# Shaping a minibinder against a Sphingomonas hemerythrin-like protein

The starting design is a helical, 67-residue minibinder that rests on the helices of its target, a hemerythrin-like domain-containing protein from Sphingomonas.

Target sequence: MLSRANLSREHAELARLASALGAQAQADRPAVVGVAGVRWELTRKLLLHLAKEDKLLYPKLRSGSDPVAARLAERFSDDMGELATTYNAYITNWSATRMEAEWPAFCTETQAIVAALTDRIAREERELYRHIA

Starting binder sequence: SEEEEEEPKLLGERIVDIALAQIKDPDKRRLYKEKFKKDPSLYRELAKAFEEGGMPAAFKFLESIIQ

Predicted structure:
Amino acid sequence: MLSRANLSREHAELARLASALGAQAQADRPAVVGVAGVRWELTRKLLLHLAKEDKLLYPKLRSGSDPVAARLAERFSDDMGELATTYNAYITNWSATRMEAEWPAFCTETQAIVAALTDRIAREERELYRHIA
Amino acid sequence: SEEEEEEPKLLGERIVDIALAQIKDPDKRRLYKEKFKKDPSLYRELAKAFEEGGMPAAFKFLESIIQ
């Protein structure tokens, strides 16, 4: 069920997976097998987490009686749309073959994704999640 | 548990949104939306396909329910 504790636990796991992905995307030679595994696990958990926020959390806060929470939920919902679009392109466009062929570009884009996700998690924990009952 | 039963549906809903954003034919998007509205269990089946083989498997599942 939707609870602050469960959502924060998912955030902690997503942050750990994002960090692991970033670490593997630092090698100066391709580490495609390891990266693919971590990215797949991150993808599964991220997509479910975003679905819970988009379909359950944000609508609940936007329709609630706290106008501060409602405005925050709307902002985070809009920002989530941009992150989701970027992430979907990232997983669609970076095949194992392309990773090997364009490893530095992959690592650069991966570091950007990791930074964006980590920043979003921190902002949600600090600003939005305190409004979850 | 109720939470475990709801999560596959939520994941399926997210995957449908992702897949339909890539489908440019509005009639085909409408057909899919009507299919999922008529049979919500399809969200869970789509989520299972995604869990087993990612977006490629999800797209194969989607093709199978309209062809």

On the binder's first helix, Leu10, Leu11 and Ile18 lie along a target surface that includes Leu47, Leu48 and Leu56, while Glu7 and Arg14 form salt bridges with the target's Lys52 and Asp54. From the binder's third helix, Phe50 meets the target's Trp40, Arg44 and Leu47, and Glu51 pairs with Arg44.

All structures and binding effects here are computed, not measured. Each variant is built from the running best and compared with it, and mutations always refer to the binder.

## The first and third helices

Should E7H, L10G and F50M go into the affinity-maturation round together?

Result: No, they are predicted to undermine binding severely. The variant has no reliable pose. It gives up a salt bridge to the target's Lys52, a leucine against Leu56 and a ring against Trp40, and any of these losses could matter.

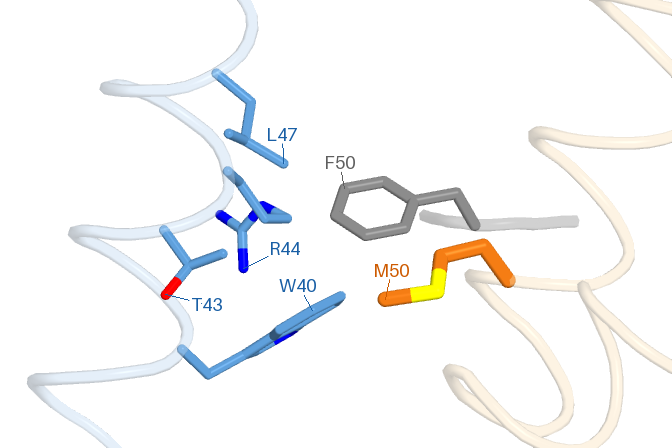
F50M overlaid on the earlier pose near target Trp40, Arg44 and Leu47, with the old side chain gray, the new one orange and the target's residues blue. In every panel, a dashed line is a polar contact in that particular model; the text follows the consensus of the predictions, so the two can differ.

Is the variant with E3D, L10Y and F50L a stronger binder?

Result: No, it is predicted to be far weaker. Again, it cannot be placed with confidence. Binder Glu3 had hydrogen-bonded to the backbone of target Met1. Both variants so far replace Leu10 and Phe50, which casts suspicion on those changes without isolating either.

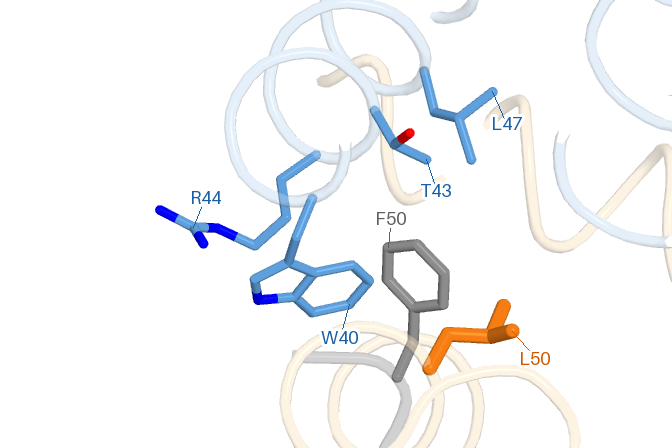
F50L overlaid on the earlier pose, beside target Trp40, Arg44 and Leu47.

## The second helix and the edges of the interface

Does the K33R variant bind more tightly or more loosely than the running best?

Result: Neither; it is expected to bind about as well. Position 33, on the binder's second helix, makes no lasting contact with the target as lysine or arginine, and the charge stays positive.

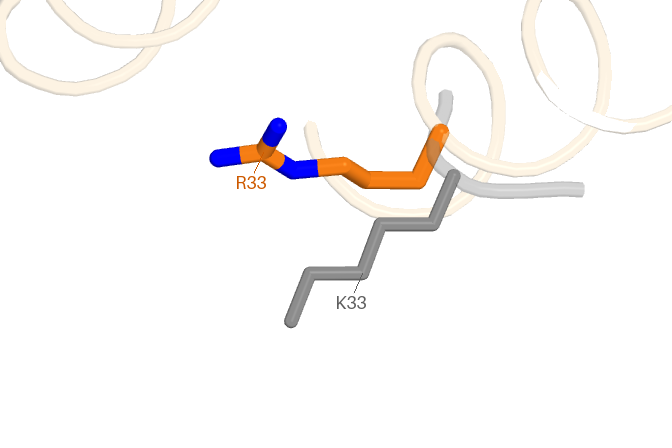
K33R, with no target residue close enough to draw.

Does I18L help or hurt?

Result: Neither, by prediction. Leucine rests on the target's Leu47 and Asn88 just as isoleucine does. Moving the branch point of this nonpolar side chain seems to matter little.

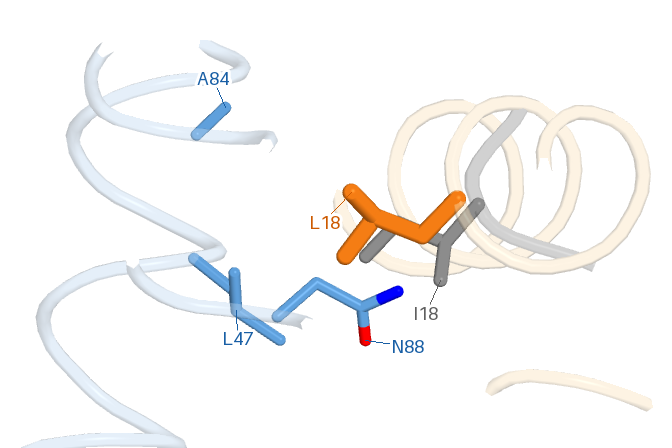
I18L near target Leu47, Ala84 and Asn88.

What is the predicted effect of E51D on binding?

Result: Neutral. Aspartate is one carbon shorter than glutamate, but it still forms the salt bridge with the target's Arg44.

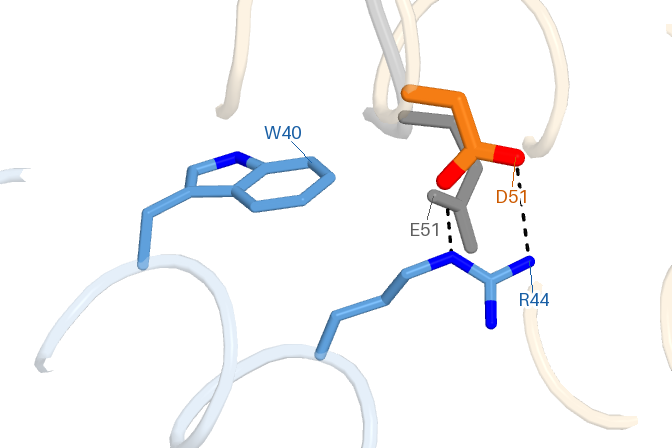
E51D with target Arg44 and Trp40.

What do E13M, I18L and E51D together do to affinity?

Result: They raise predicted affinity greatly, and this variant becomes the running best. Binder Glu13 only grazed the target's Lys55, whereas Met13 lies against it, plausibly along the lysine's nonpolar stem. Leu18 adds contact with target Ala84, Asp51 nestles against Arg44 while keeping its salt bridge, and binder Glu3 reaches target Lys52.

Since I18L and E51D were each neutral alone, E13M is the likeliest contributor. It is never tested alone, though, so the gain may need the combination.

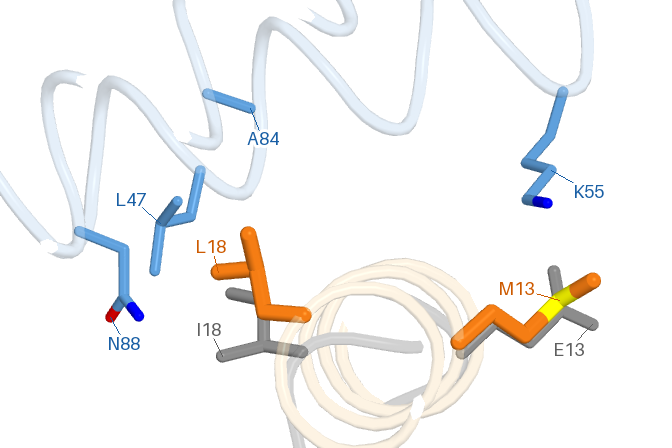
I18L and E13M with target Leu47, Lys55, Ala84 and Asn88.

## The loop and the middle of the first helix

Should G54W go into the affinity-maturation round?

Result: No, it sharply undermines modelled binding. Gly54, in a binder loop, only brushes the target's Trp40, while tryptophan presses on Trp40, Thr43 and Ile91. The extra contact does not explain the loss. Glycine can adopt backbone angles that other residues resist, and this loop may need them.

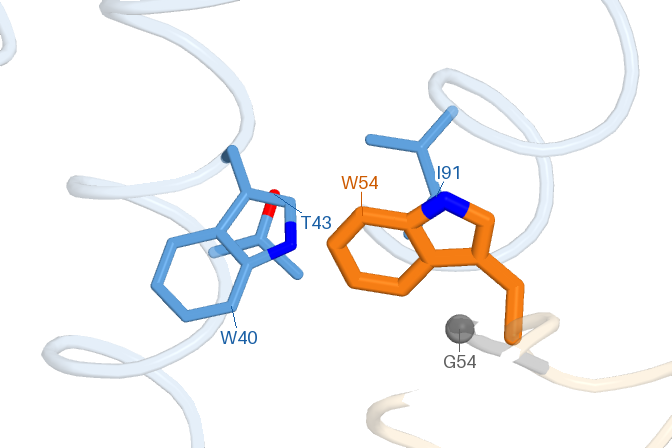
G54W against target Trp40, Thr43 and Ile91.

Is the R14L variant a stronger binder?

Result: Yes, it is predicted to be stronger, and it is the new running best. Arginine lay on the target's Leu47 and Met80 and paired with Asp54. Leucine gives up that salt bridge and settles on Leu47, Leu50 and Ala51. Nearby contacts shift too, with binder Leu18 leaving target Leu47. This greasy patch apparently suits a nonpolar side chain better than a charged one, which is costly to strip of water.

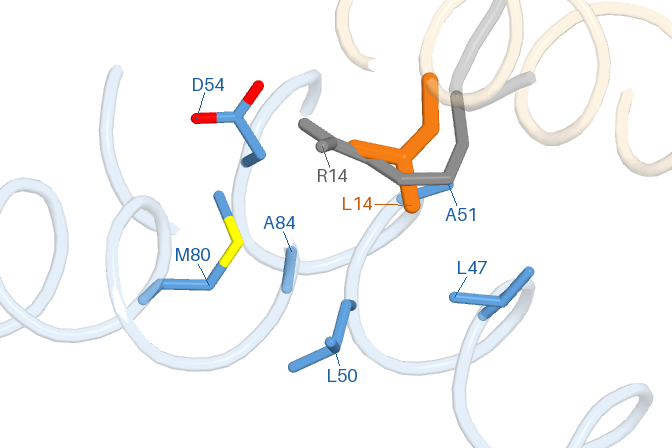
R14L among target Leu47, Leu50, Ala51 and Asp54.

Does the L11V variant bind more tightly or more loosely than the running best?

Result: Neither; computed binding is about the same. The shorter valine keeps the target's Leu48 but no longer reaches Leu47, and binder Leu18 slips off target Asn88. The site seems to tolerate a little trimming, and Leu11 stays.

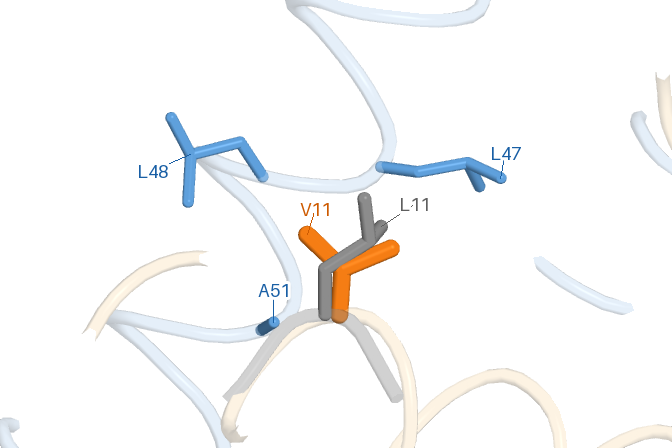
L11V beside target Leu47, Leu48 and Ala51.

Does M13F help or hurt?

Result: It hurts predicted binding badly. Phenylalanine still lies on the target's Lys55, but binder Leu14 loses target Leu50 and Phe50 loses Arg44, even as Leu18 regains Leu47. A rigid ring may fit less easily than flexible methionine.

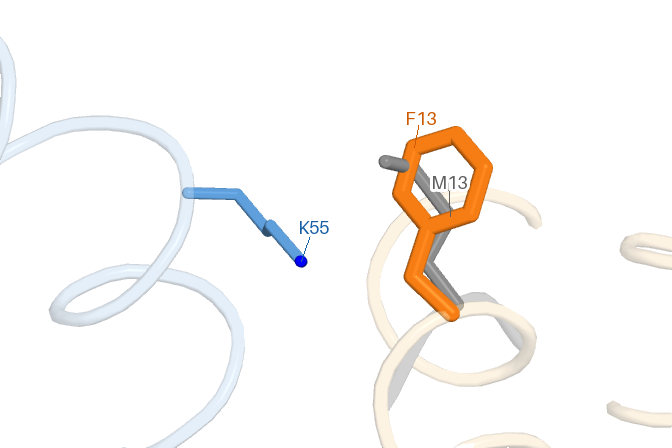
M13F against target Lys55.

What is the predicted effect of E7F, M13Y and F50N together?

Result: Negative, and strongly so. No dependable pose emerges. The variant removes the acid paired with target Lys52, puts another ring at position 13, and makes position 50 small and polar where it faced target Trp40 and Leu47. Their separate costs are unknown.

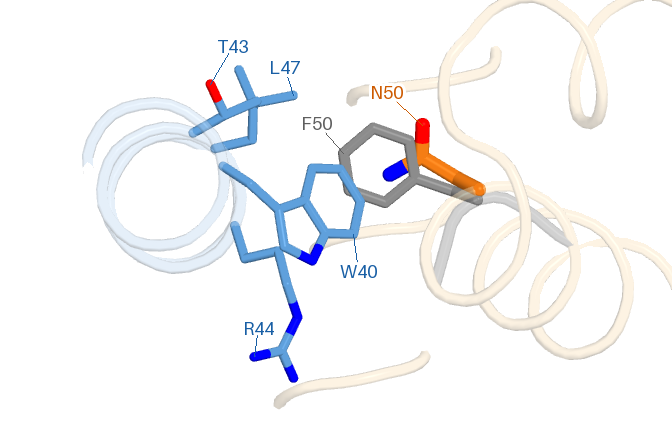
F50N overlaid on the earlier pose, near target Trp40, Thr43, Arg44 and Leu47.

What does L14M do to affinity?

Result: Nothing meaningful; predicted affinity holds steady. Methionine covers the same target residues as leucine: Leu47, Leu50 and Ala51. That supports the idea that nonpolar character matters here more than exact shape. Leu14 is retained.

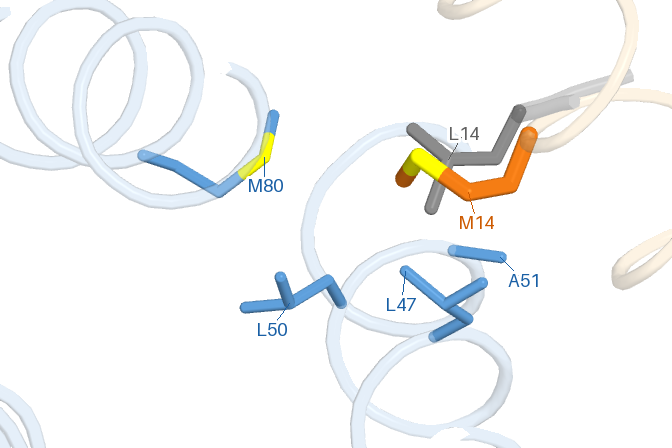
L14M with target Leu47, Leu50, Ala51 and Met80.

## Along the binding face of the first helix

Should E3L, L10P and L11I go into the affinity-maturation round together?

Result: No, they are expected to weaken binding drastically. The binder's placement becomes uncertain. Glu3 had engaged the target's N-terminal backbone and Lys52, and Leu10 had covered Lys52, Lys55 and Leu56. Proline cannot donate a backbone hydrogen bond and may distort the helix here, although the mutations cannot be judged separately.

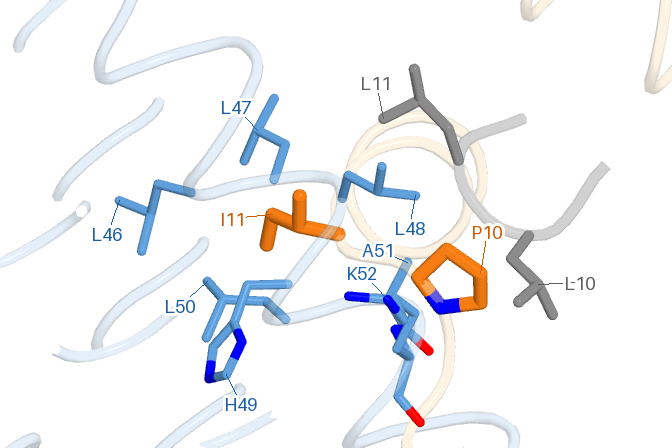
L11I and L10P overlaid on the earlier pose, along target Leu47, Leu48, Ala51 and Lys52.

Is the variant with E7R, L14A and D17Q a stronger binder?

Result: No, it is modelled as much weaker, with no trustworthy pose. Binder Glu7 and Asp17 had formed salt bridges with the target's Lys52 and Lys55. This variant reverses the first charge and erases the second, while alanine offers little to cover target Leu47 and Leu50. All are plausible causes.

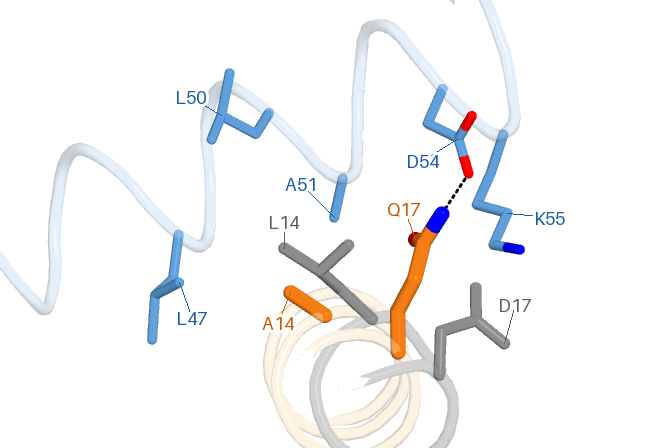
L14A and D17Q near target Leu47, Leu50, Asp54 and Lys55.

Does the variant with E7S, L11F and L14V bind more tightly or more loosely than the running best?

Result: Far more loosely, according to the prediction. Its position on the target is unresolved. Serine cannot keep the salt bridge to target Lys52, phenylalanine may crowd Leu47 and Leu48, and valine has less reach than leucine. No single mutation can be blamed.

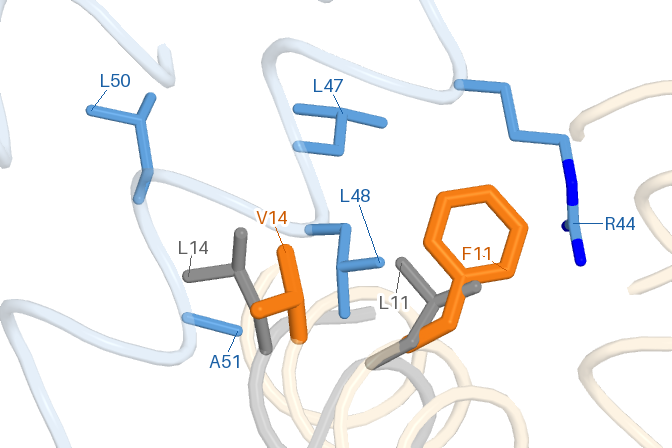
L11F and L14V by target Leu47, Leu48, Leu50 and Ala51.

## Around the target's Trp40, Lys55 and Arg44

Does G54V help or hurt?

Result: It hurts, with a large predicted loss. Valine touches the target's Trp40 and Ile91, and binder Met55 gains contact with target Asn88. Since modest valine and bulky tryptophan both fare poorly despite added contact, the loop probably depends on glycine's backbone freedom or lack of a side chain.

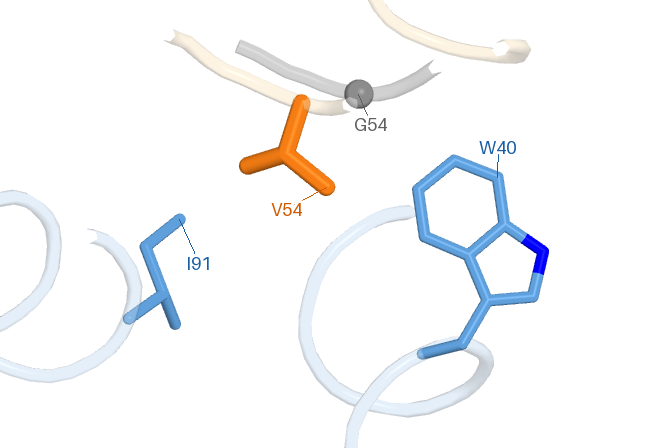
G54V beside target Trp40 and Ile91.

What is the predicted effect of M13W?

Result: Negative, by a wide margin. Tryptophan keeps the contact with target Lys55, and binder Phe50 loses target Thr43, which hardly explains so large a drop. Together with M13F, this suggests that position 13 accommodates aromatic rings poorly.

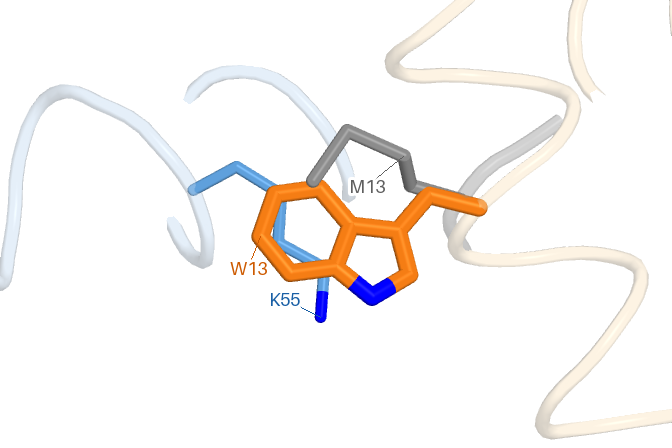
M13W against target Lys55.

What does P8L do to affinity?

Result: It raises predicted affinity and is carried forward. Binder Pro8 had no lasting target contact, and leucine only skims the target's Arg44. Binder Leu11 and Asp51 now lie against that arginine, while Phe50 leaves it and Thr43. The benefit may be indirect, since replacing proline could give a more regular first helix.

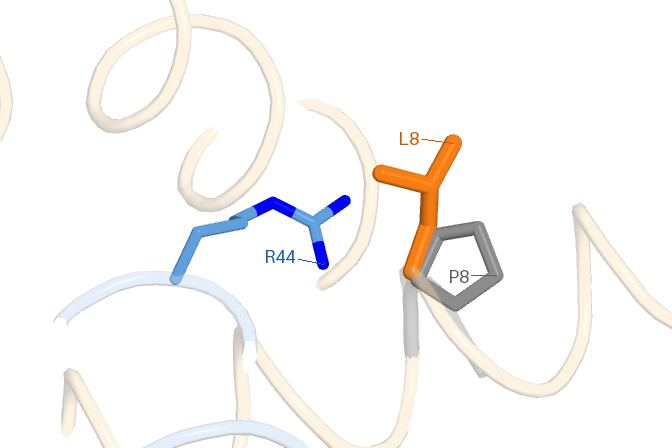
P8L near target Arg44.

## What this target wants

The P8L variant is the overall best. It carries P8L, E13M, R14L, I18L and E51D, has a confidently modelled interface, and is predicted to bind far better than the starting design.

Final binder sequence: SEEEEEELKLLGMLIVDLALAQIKDPDKRRLYKEKFKKDPSLYRELAKAFDEGGMPAAFKFLESIIQ

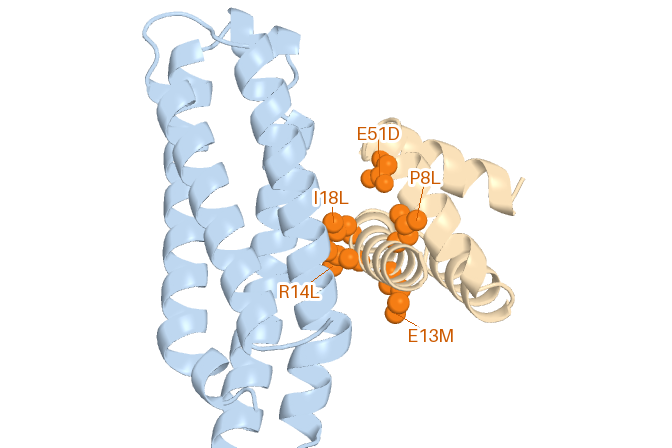
The final complex, with the target pale blue, the binder pale orange and side chains that differ from the start as orange spheres.

The predictions favor a stripe of medium-sized nonpolar side chains along the binder's first helix. Position 14 suits leucine or methionine over the target's Leu47, Leu50 and Ala51, even at the cost of a salt bridge. Position 11 takes leucine or valine against target Leu48, and position 18 takes leucine or isoleucine near target Asn88. Flexible Met13 suits target Lys55, and leucine is preferred to proline at position 8.

Binder Leu10, on target Lys55 and Leu56, and Phe50, on Trp40 and Leu47, look worth keeping, though they were only ever changed alongside other residues. The same caveat applies to Glu7 and Asp17, which pair with target Lys52 and Lys55. At position 51, either acid can meet target Arg44.

The predictions argue against aromatic rings at position 13, against replacing Gly54, and against rewriting several established contacts of the first helix at once.